User: The target is a bacterial SMI1/KNR4 family protein: MSIFWEKLLSVCSSDISSEKGQKVPAAFHDYPLVEDLINLLNKRNGFYGFESALHVFSVETDGEEIGLIDWNDNSLWIDCYDDLARNAIFFAEDVFGGQFCIKKDGIYTFDPETGSFDYLAPDINEWCKNILEDYQVLTGYPLANAWQKKYGSIPAGYRLAPKIPFVVGGKYEPDNLYLEKSTVAMKARAHIALQIRDVPDGSNIQLTLK

The starting minibinder is: MKTYEEYLREFLEEVERELEAGRIRSKEELDREAEKFKEFLRERGFNVDSKYFFAYKVLKALRKAFRRARR

Backbone model:
Amino acid sequence: MSIFWEKLLSVCSSDISSEKGQKVPAAFHDYPLVEDLINLLNKRNGFYGFESALHVFSVETDGEEIGLIDWNDNSLWIDCYDDLARNAIFFAEDVFGGQFCIKKDGIYTFDPETGSFDYLAPDINEWCKNILEDYQVLTGYPLANAWQKKYGSIPAGYRLAPKIPFVVGGKYEPDNLYLEKSTVAMKARAHIALQIRDVPDGSNIQLTLK
Amino acid sequence: MKTYEEYLREFLEEVERELEAGRIRSKEELDREAEKFKEFLRERGFNVDSKYFFAYKVLKALRKAFRRARR
């Protein structure tokens, strides 16, 4: 059972922060799974995997590396989503800034362009298993690898944002991606998500390619 | 003539029914259906050659459907 988080850590970077003995932050006590997350972070306090495609936050901010506590301060980006991003603890992200989060009943993904949550796993160990088994889809690794081969490494505090949003037909290709600060990218996409929420019918805007 | 998004919606609805019925039970079976759908689109003139596009428009959606069915 717990073996999957050890396997994940074995293929990921060293810790972002050397701080140990972290406790469950008081703000997160209503989320039972946060204890399991803190246990993982006490083994490795923040890390990257799959050539920066996966980023797991350290508990506290360390220089340019925003930490779990600050990332979940509502004023940083969550408030920009109105009520869409409430009631979750965001603990990791894919290369595009798609979020992995803890809700009261399990682990979910959060799509920053739509503000939608999708169920992923019942606990942290199963999340680690899912990442190990499906990292190409879940982290965006193939595109992260292709982009970095062409343009260079993704620095701390940055993700790859689409020039044309994916939800409105932006291509999953290196030339549609640029470096952006993770907080700026989340704030910008919140505006897109709120506009999508306000469109009443299911008609999609589709870009026609020639 | 239908758009890519219309075909995708119809495909995903059918796959969800197959998952609920227990006729699709594994990721391998889903991947096989995804390859059939890719060929279906190619035959209709859609550009499906970008592996990133297919992974993130099709496979991601199928993975979500699979997880919902098993929950």

How does it sit?

Advisor: Mainly along its third helix. Binder Tyr52 and Tyr56 lie against target Tyr172 and its neighbours, while binder Arg63, Lys64 and Arg71 form salt bridges with target Asp134, Asp118 and Asp105, respectively. However plausible, all structures and binding effects here are computed, not measured.

User: Binder Tyr56 touches target Val137, Gly140 and Tyr172 and hydrogen-bonds to the Gln136 backbone. Binder Arg67 touches target Leu120 and hydrogen-bonds to the Tyr119 backbone. Good or bad for binding: p.Tyr56Met + p.Arg67Tyr?

Advisor: Very good, by prediction, and this becomes the baseline. Met56 keeps only target Tyr172, but Tyr67 lies against target Tyr119, Leu120, Asn130 and Leu138 and hydrogen-bonds to Asp134. A ring with a polar tip may suit that mixed surface, though neither change is isolated.

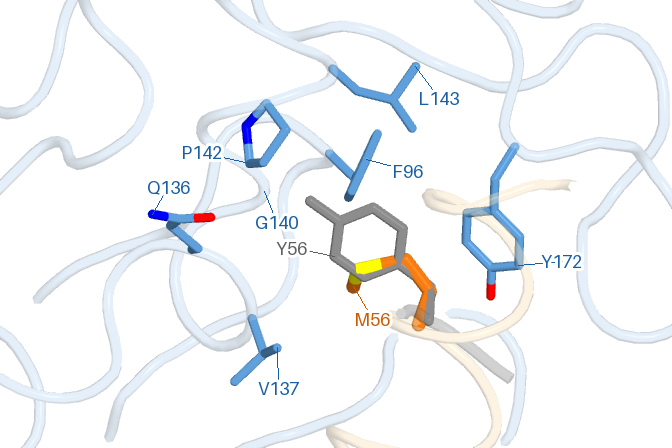
The p.Tyr56Met site near target Val137 and Tyr172, with the old side chain gray, the new orange and target residues blue. Each close-up shows one of several predicted models, with close polar atoms joined by dashes; some don't hold up in repeat predictions, and the text doesn't count them.

User: Binder Lys27 forms salt bridges with target Glu133 and Asp134, and binder Arg68 with target Asp118. Would p.Lys27Tyr + p.Arg68Ile be expected to raise or lower binding?

Advisor: Lower it sharply, most likely. No reliable bound arrangement emerges, perhaps because both changes remove positive charge facing an acidic surface.

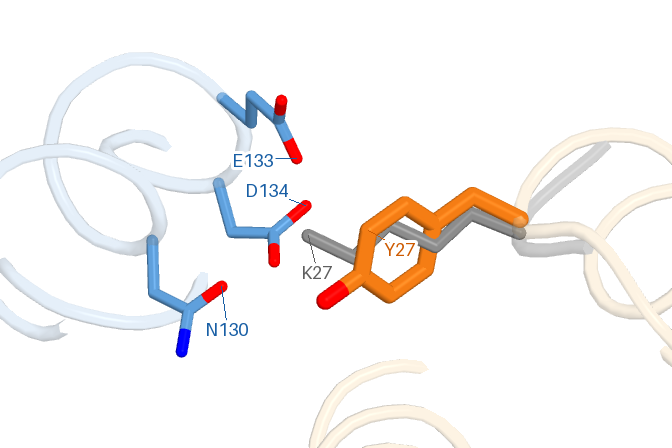
The p.Lys27Tyr change overlaid on the baseline pose, near target Glu133 and Asp134.

User: With Lys27 still on those acids and Tyr67 bonded to target Asp134, is the p.Lys27Leu + p.Tyr67Arg variant going to bind worse?

Advisor: Yes, far worse in the prediction. Leu27 touches target Asp134 without a salt bridge, and Arg67 returns to target Tyr119 and Leu120. Losing the ring's broader fit is a plausible cause, but the changes come together.

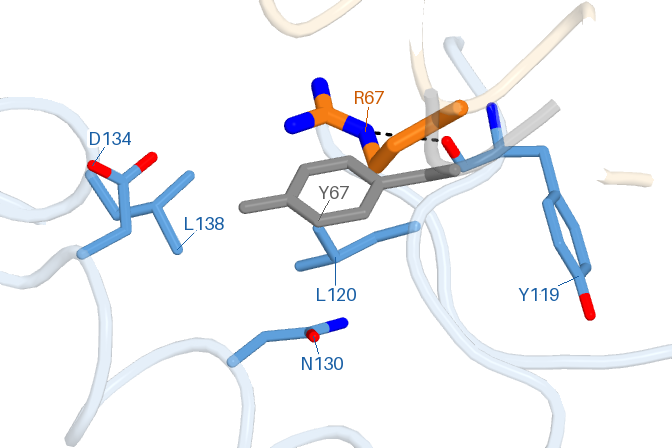
The p.Tyr67Arg site with target Tyr119, Leu120 and Asp134.

User: Binder Lys27, Arg63 and Lys64 all pair with target acids, while Phe53 grazes target Tyr172. Would p.Lys27Ala + p.Phe53Leu + p.Arg63Tyr + p.Lys64Gln be a gain or a loss?

Advisor: A large predicted loss. The binder cannot be placed with confidence, possibly because so much charge pairing disappears at once.

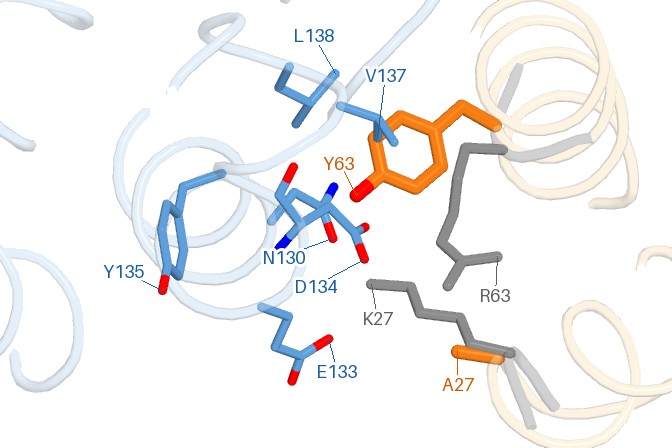
The p.Arg63Tyr and p.Lys27Ala changes overlaid on the baseline pose, near target Glu133, Asp134 and Val137.

User: Given that faint contact between Phe53 and target Tyr172, is p.Phe53Ala alone good or bad for binding?

Advisor: Good, as modelled, and it is carried forward. Ala53 also only brushes target Tyr172. The ring seems dispensable, though the contacts do not explain the improvement.

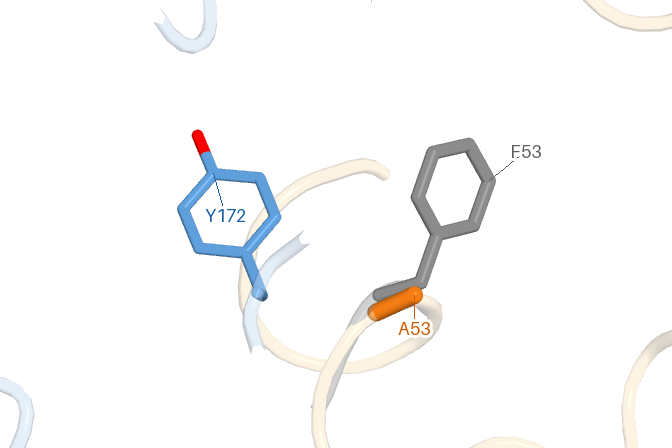
The p.Phe53Ala site beside target Tyr172.

User: Binder Ala53 brushes target Tyr172 and Met56 rests on it. Binder Phe66 has no lasting contact, and Tyr67 bonds to target Asp134. Should p.Ala53Phe + p.Met56Phe + p.Phe66Trp + p.Tyr67Arg raise or lower binding?

Advisor: It is expected to lower it greatly. Phe56 reaches target Gly140, Pro142, Leu143 and Tyr172, but Arg67 gives up target Asn130, Asp134 and Leu138, and binder Lys27 loses target Asn130 and Asp134. The extra packing apparently cannot offset reversing the earlier changes at 53 and 67.

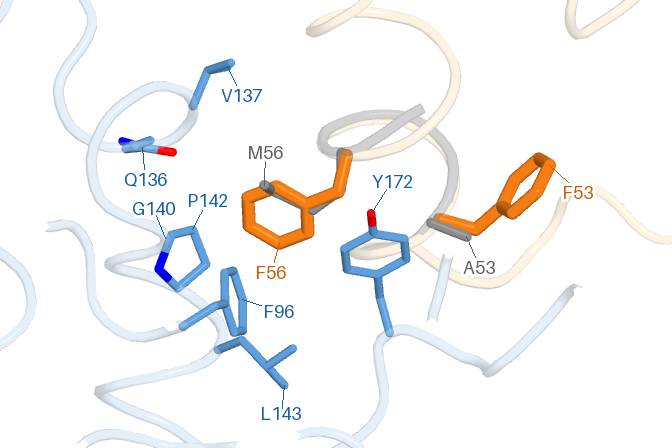
The p.Met56Phe and p.Ala53Phe sites with target Pro142, Leu143 and Tyr172.

User: Binder Glu18 has no stable contact, and Lys27 engages target Asn130, Glu133 and Asp134. Binder Ala55 skims target Val137, and Lys57 touches target Tyr172. Is p.Glu18Asp + p.Lys27Leu + p.Ala55Leu + p.Lys57Pro going to bind worse?

Advisor: No, it is predicted to bind better, and all four changes join the baseline. Leu27 lies against target Glu133 and Asp134, and Pro57 against target Tyr172, while binder Asp18 and Leu55 make no lasting contact. Binder Ala53, Met56 and Leu59 gain target Lys171, Pro142 and Val137, respectively, although binder Ser50 loses its hydrogen bond to target Glu173 and Tyr67 leaves target Tyr119. The binder may settle more snugly, but no single change can take the credit.

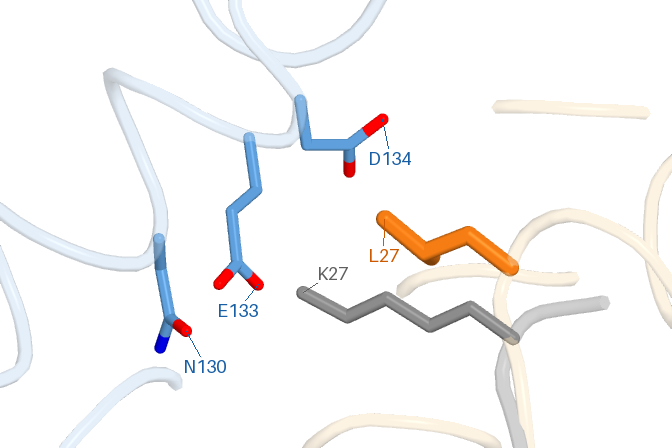
The p.Lys27Leu site with target Asn130, Glu133 and Asp134.

User: Ala53 now touches target Lys171 and Glu173, while Arg63 pairs with target Asp134 and touches Val137. Is p.Ala53Val + p.Arg63Tyr a gain or a loss?

Advisor: A heavy computed loss, with no trustworthy placement. The missing salt bridge could be responsible, as could crowding by a branched valine in the loop.

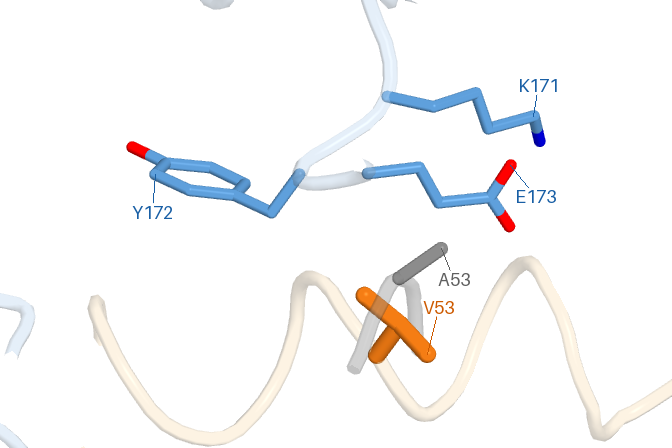
The p.Ala53Val change overlaid on the baseline pose, near target Lys171, Tyr172 and Glu173.

User: Binder Tyr52 spreads over target Pro142, Leu143, Ala146, Tyr172 and Pro174. Good or bad: p.Tyr52Ile?

Advisor: Neither: predicted binding is about the same, and the baseline keeps Tyr52. Ile52 touches only target Leu143, and binder Ala53 loses target Lys171. A smaller hydrophobic contact may be enough here.

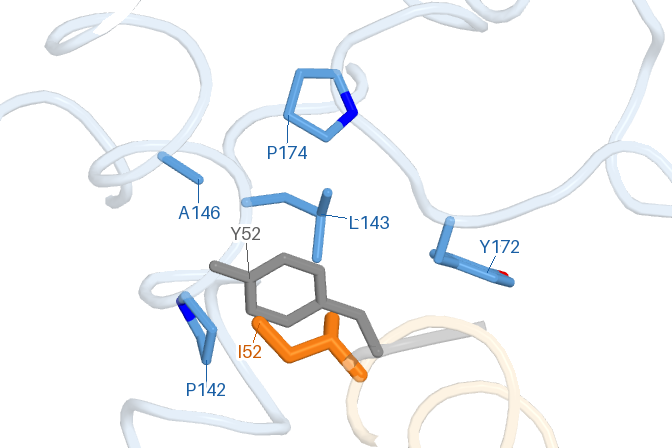
The p.Tyr52Ile site with target Pro142, Leu143 and Tyr172.

User: Besides Tyr52 on that patch, binder Leu27 touches target Glu133 and Asp134, Leu59 target Val137, and Lys60 target Tyr172. Would p.Leu27Ala + p.Tyr52Arg + p.Leu59Val + p.Lys60Asp raise or lower binding?

Advisor: Lower it steeply, according to the prediction, which finds no convincing complex. Shorter side chains, a charge on a hydrophobic patch and an aspartate near an acidic surface could each contribute.

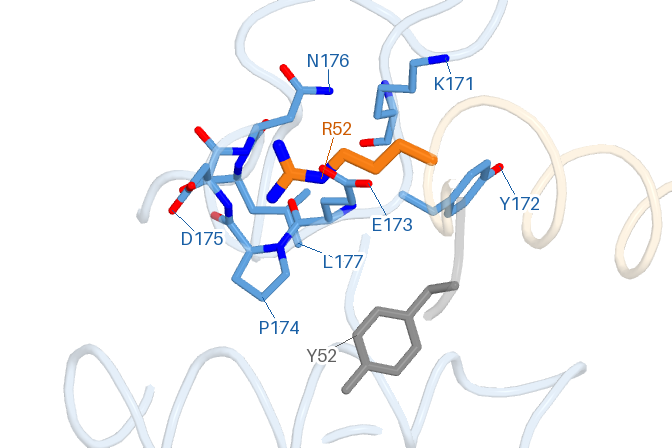
The p.Tyr52Arg change overlaid on the baseline pose, near target Tyr172, Glu173 and Pro174.

User: Leu27 rests on target Glu133 and Asp134, and binder Arg68 now hardly reaches target Asp118 and Tyr119. Will p.Leu27Lys + p.Arg68Val bind worse?

Advisor: Yes, worse, as modelled. Lys27 regains a salt bridge with target Glu133 and Ser50 its hydrogen bond to target Glu173, while Val68 grazes target Tyr119. These contacts do not explain the drop, though valine's poor fit in helices might.

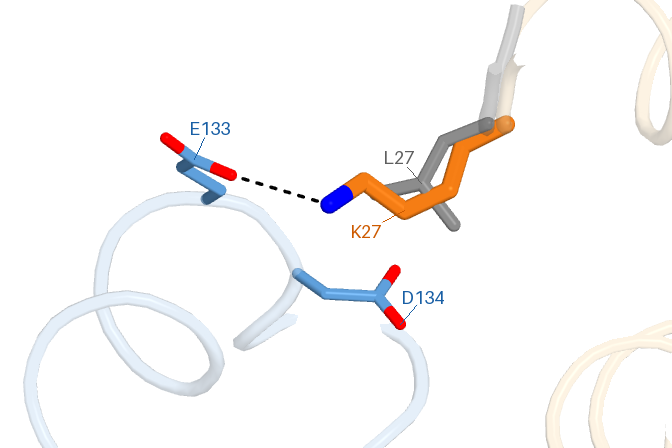
The p.Leu27Lys site with target Glu133 and Asp134.

User: Binder Tyr52 covers the hydrophobic patch, Arg63 and Lys64 pair with target Asp134 and Asp118, and binder Arg68 sits at the edge. Gain or loss: p.Tyr52Leu + p.Arg63Pro + p.Lys64Tyr + p.Arg68Pro?

Advisor: A severe predicted loss, leaving the binder's position uncertain. Both salt-bridging side chains go, and prolines, which lack the backbone hydrogen a helix needs, probably disrupt the third helix. Binder Pro57 may be tolerated because it lies near that helix's start.

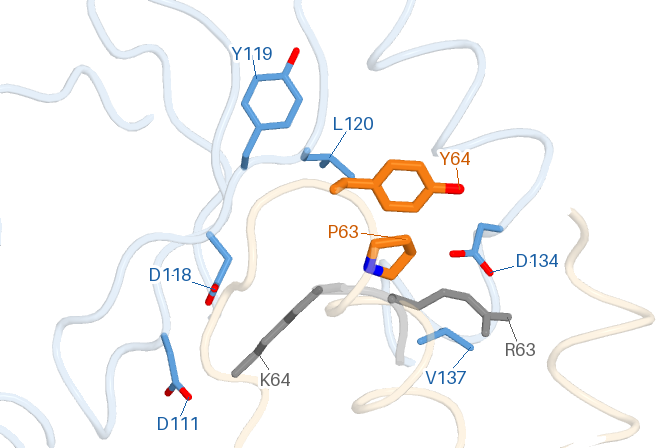
The p.Lys64Tyr and p.Arg63Pro changes overlaid on the baseline pose, near target Asp118 and Asp134.

User: Binder Leu59 and Arg63 both touch target Val137, and Arg63 also pairs with target Asp134. Good or bad: p.Leu59Lys + p.Arg63Lys?

Advisor: Bad, by prediction. Lys59 still touches target Val137, whereas Lys63 keeps the salt bridge but loses that valine. Charge alone may not replace arginine's reach, or lysine may suit the hydrophobic contact at 59 poorly.

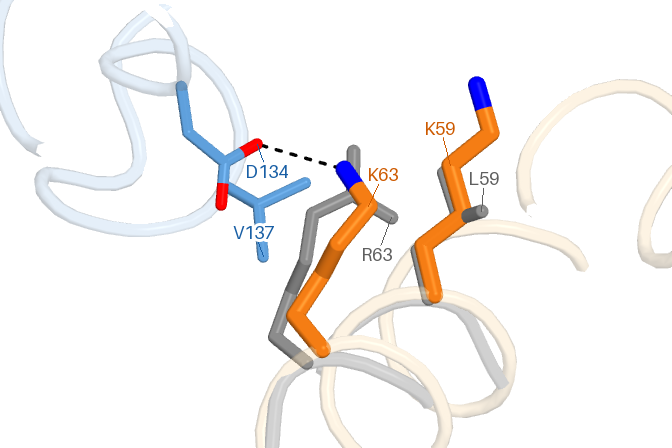
The p.Arg63Lys and p.Leu59Lys sites with target Asp134 and Val137.

User: Binder Pro57 touches target Tyr172. Tyr67 lies against target Leu120, Asn130 and Leu138 and hydrogen-bonds to Asp134. Would p.Pro57Ala + p.Tyr67Phe be expected to raise or lower binding?

Advisor: Lower it a great deal, most likely. Ala57 scarcely reaches target Tyr172, and Phe67 keeps target Leu120 and Asn130 but loses Leu138 and the hydrogen bond. This suggests that the tyrosine hydroxyl matters, although removing the proline may also cost something.

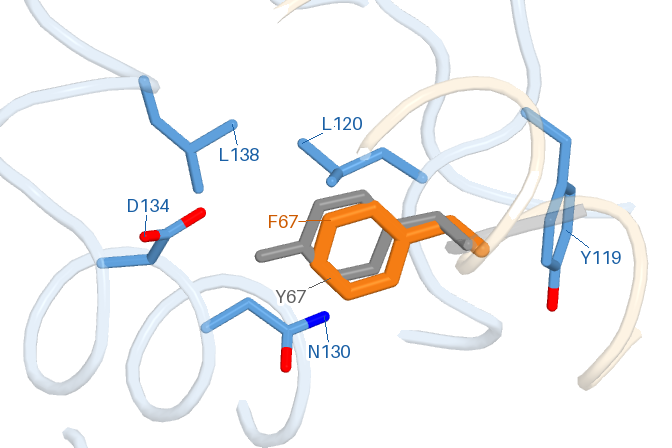
The p.Tyr67Phe site with target Leu120, Asn130, Asp134 and Leu138.

User: With binder Arg63 on target Asp134 and Val137, is p.Arg63Tyr alone going to bind worse?

Advisor: Yes, it is predicted to be far worse, with no dependable bound structure. Tyrosine cannot form the salt bridge, which is the likely reason. This change could by itself account for the poor results of the earlier variants containing it.

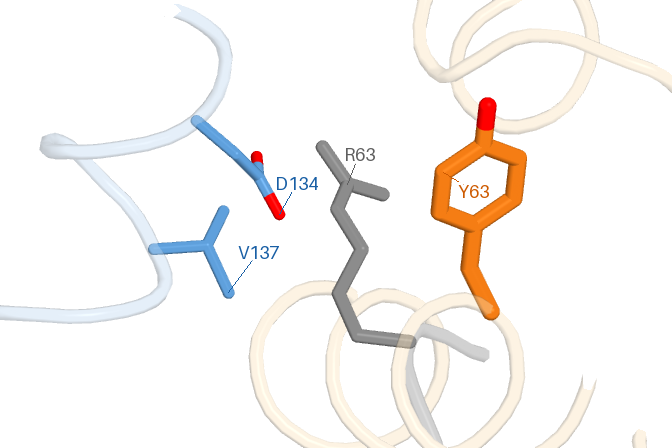
The p.Arg63Tyr change overlaid on the baseline pose, near target Asp134 and Val137.

User: Which design comes out best overall?

Advisor: The one carrying p.Glu18Asp + p.Lys27Leu + p.Phe53Ala + p.Ala55Leu + p.Tyr56Met + p.Lys57Pro + p.Arg67Tyr. It is predicted to bind far better than the start, with a confidently modelled interface.

Its sequence is: MKTYEEYLREFLEEVERDLEAGRIRSLEELDREAEKFKEFLRERGFNVDSKYAFLMPVLKALRKAFYRARR

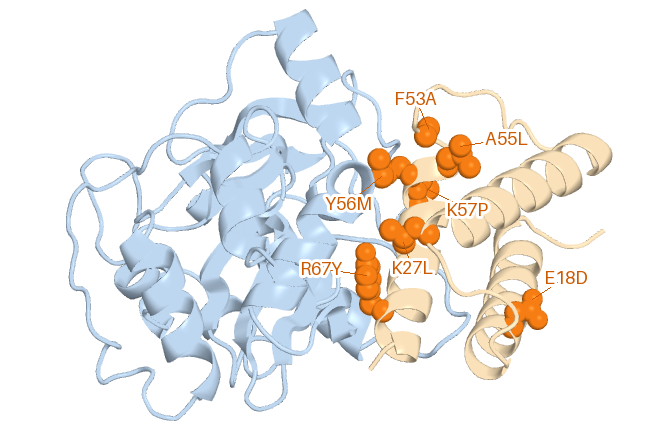
The whole final complex, with the target pale blue, the binder pale orange and side chains that differ from the start as orange spheres.

User: What does this target want from a binder?

Advisor: The predictions favor an intact helix presenting arginine at 63 and tyrosine at 67 to target Asp134, with both also packing against nearby hydrophobic residues. The evidence for Arg63 is direct, while that for Tyr67 comes from combined changes. Binder Lys64 and Arg71 add salt bridges to target Asp118 and Asp105, though neither is tested alone.

Around target Tyr172, the favored design has a hydrophobic residue at 52, either tyrosine or isoleucine, and a small alanine at 53. Binder Met56, Pro57, Leu59 and Leu27 supply further packing, with their individual worth unresolved. The predictions argue against replacing Arg63 or Tyr67, removing several positive charges that face the acidic surface, and putting prolines deep within the binding helix.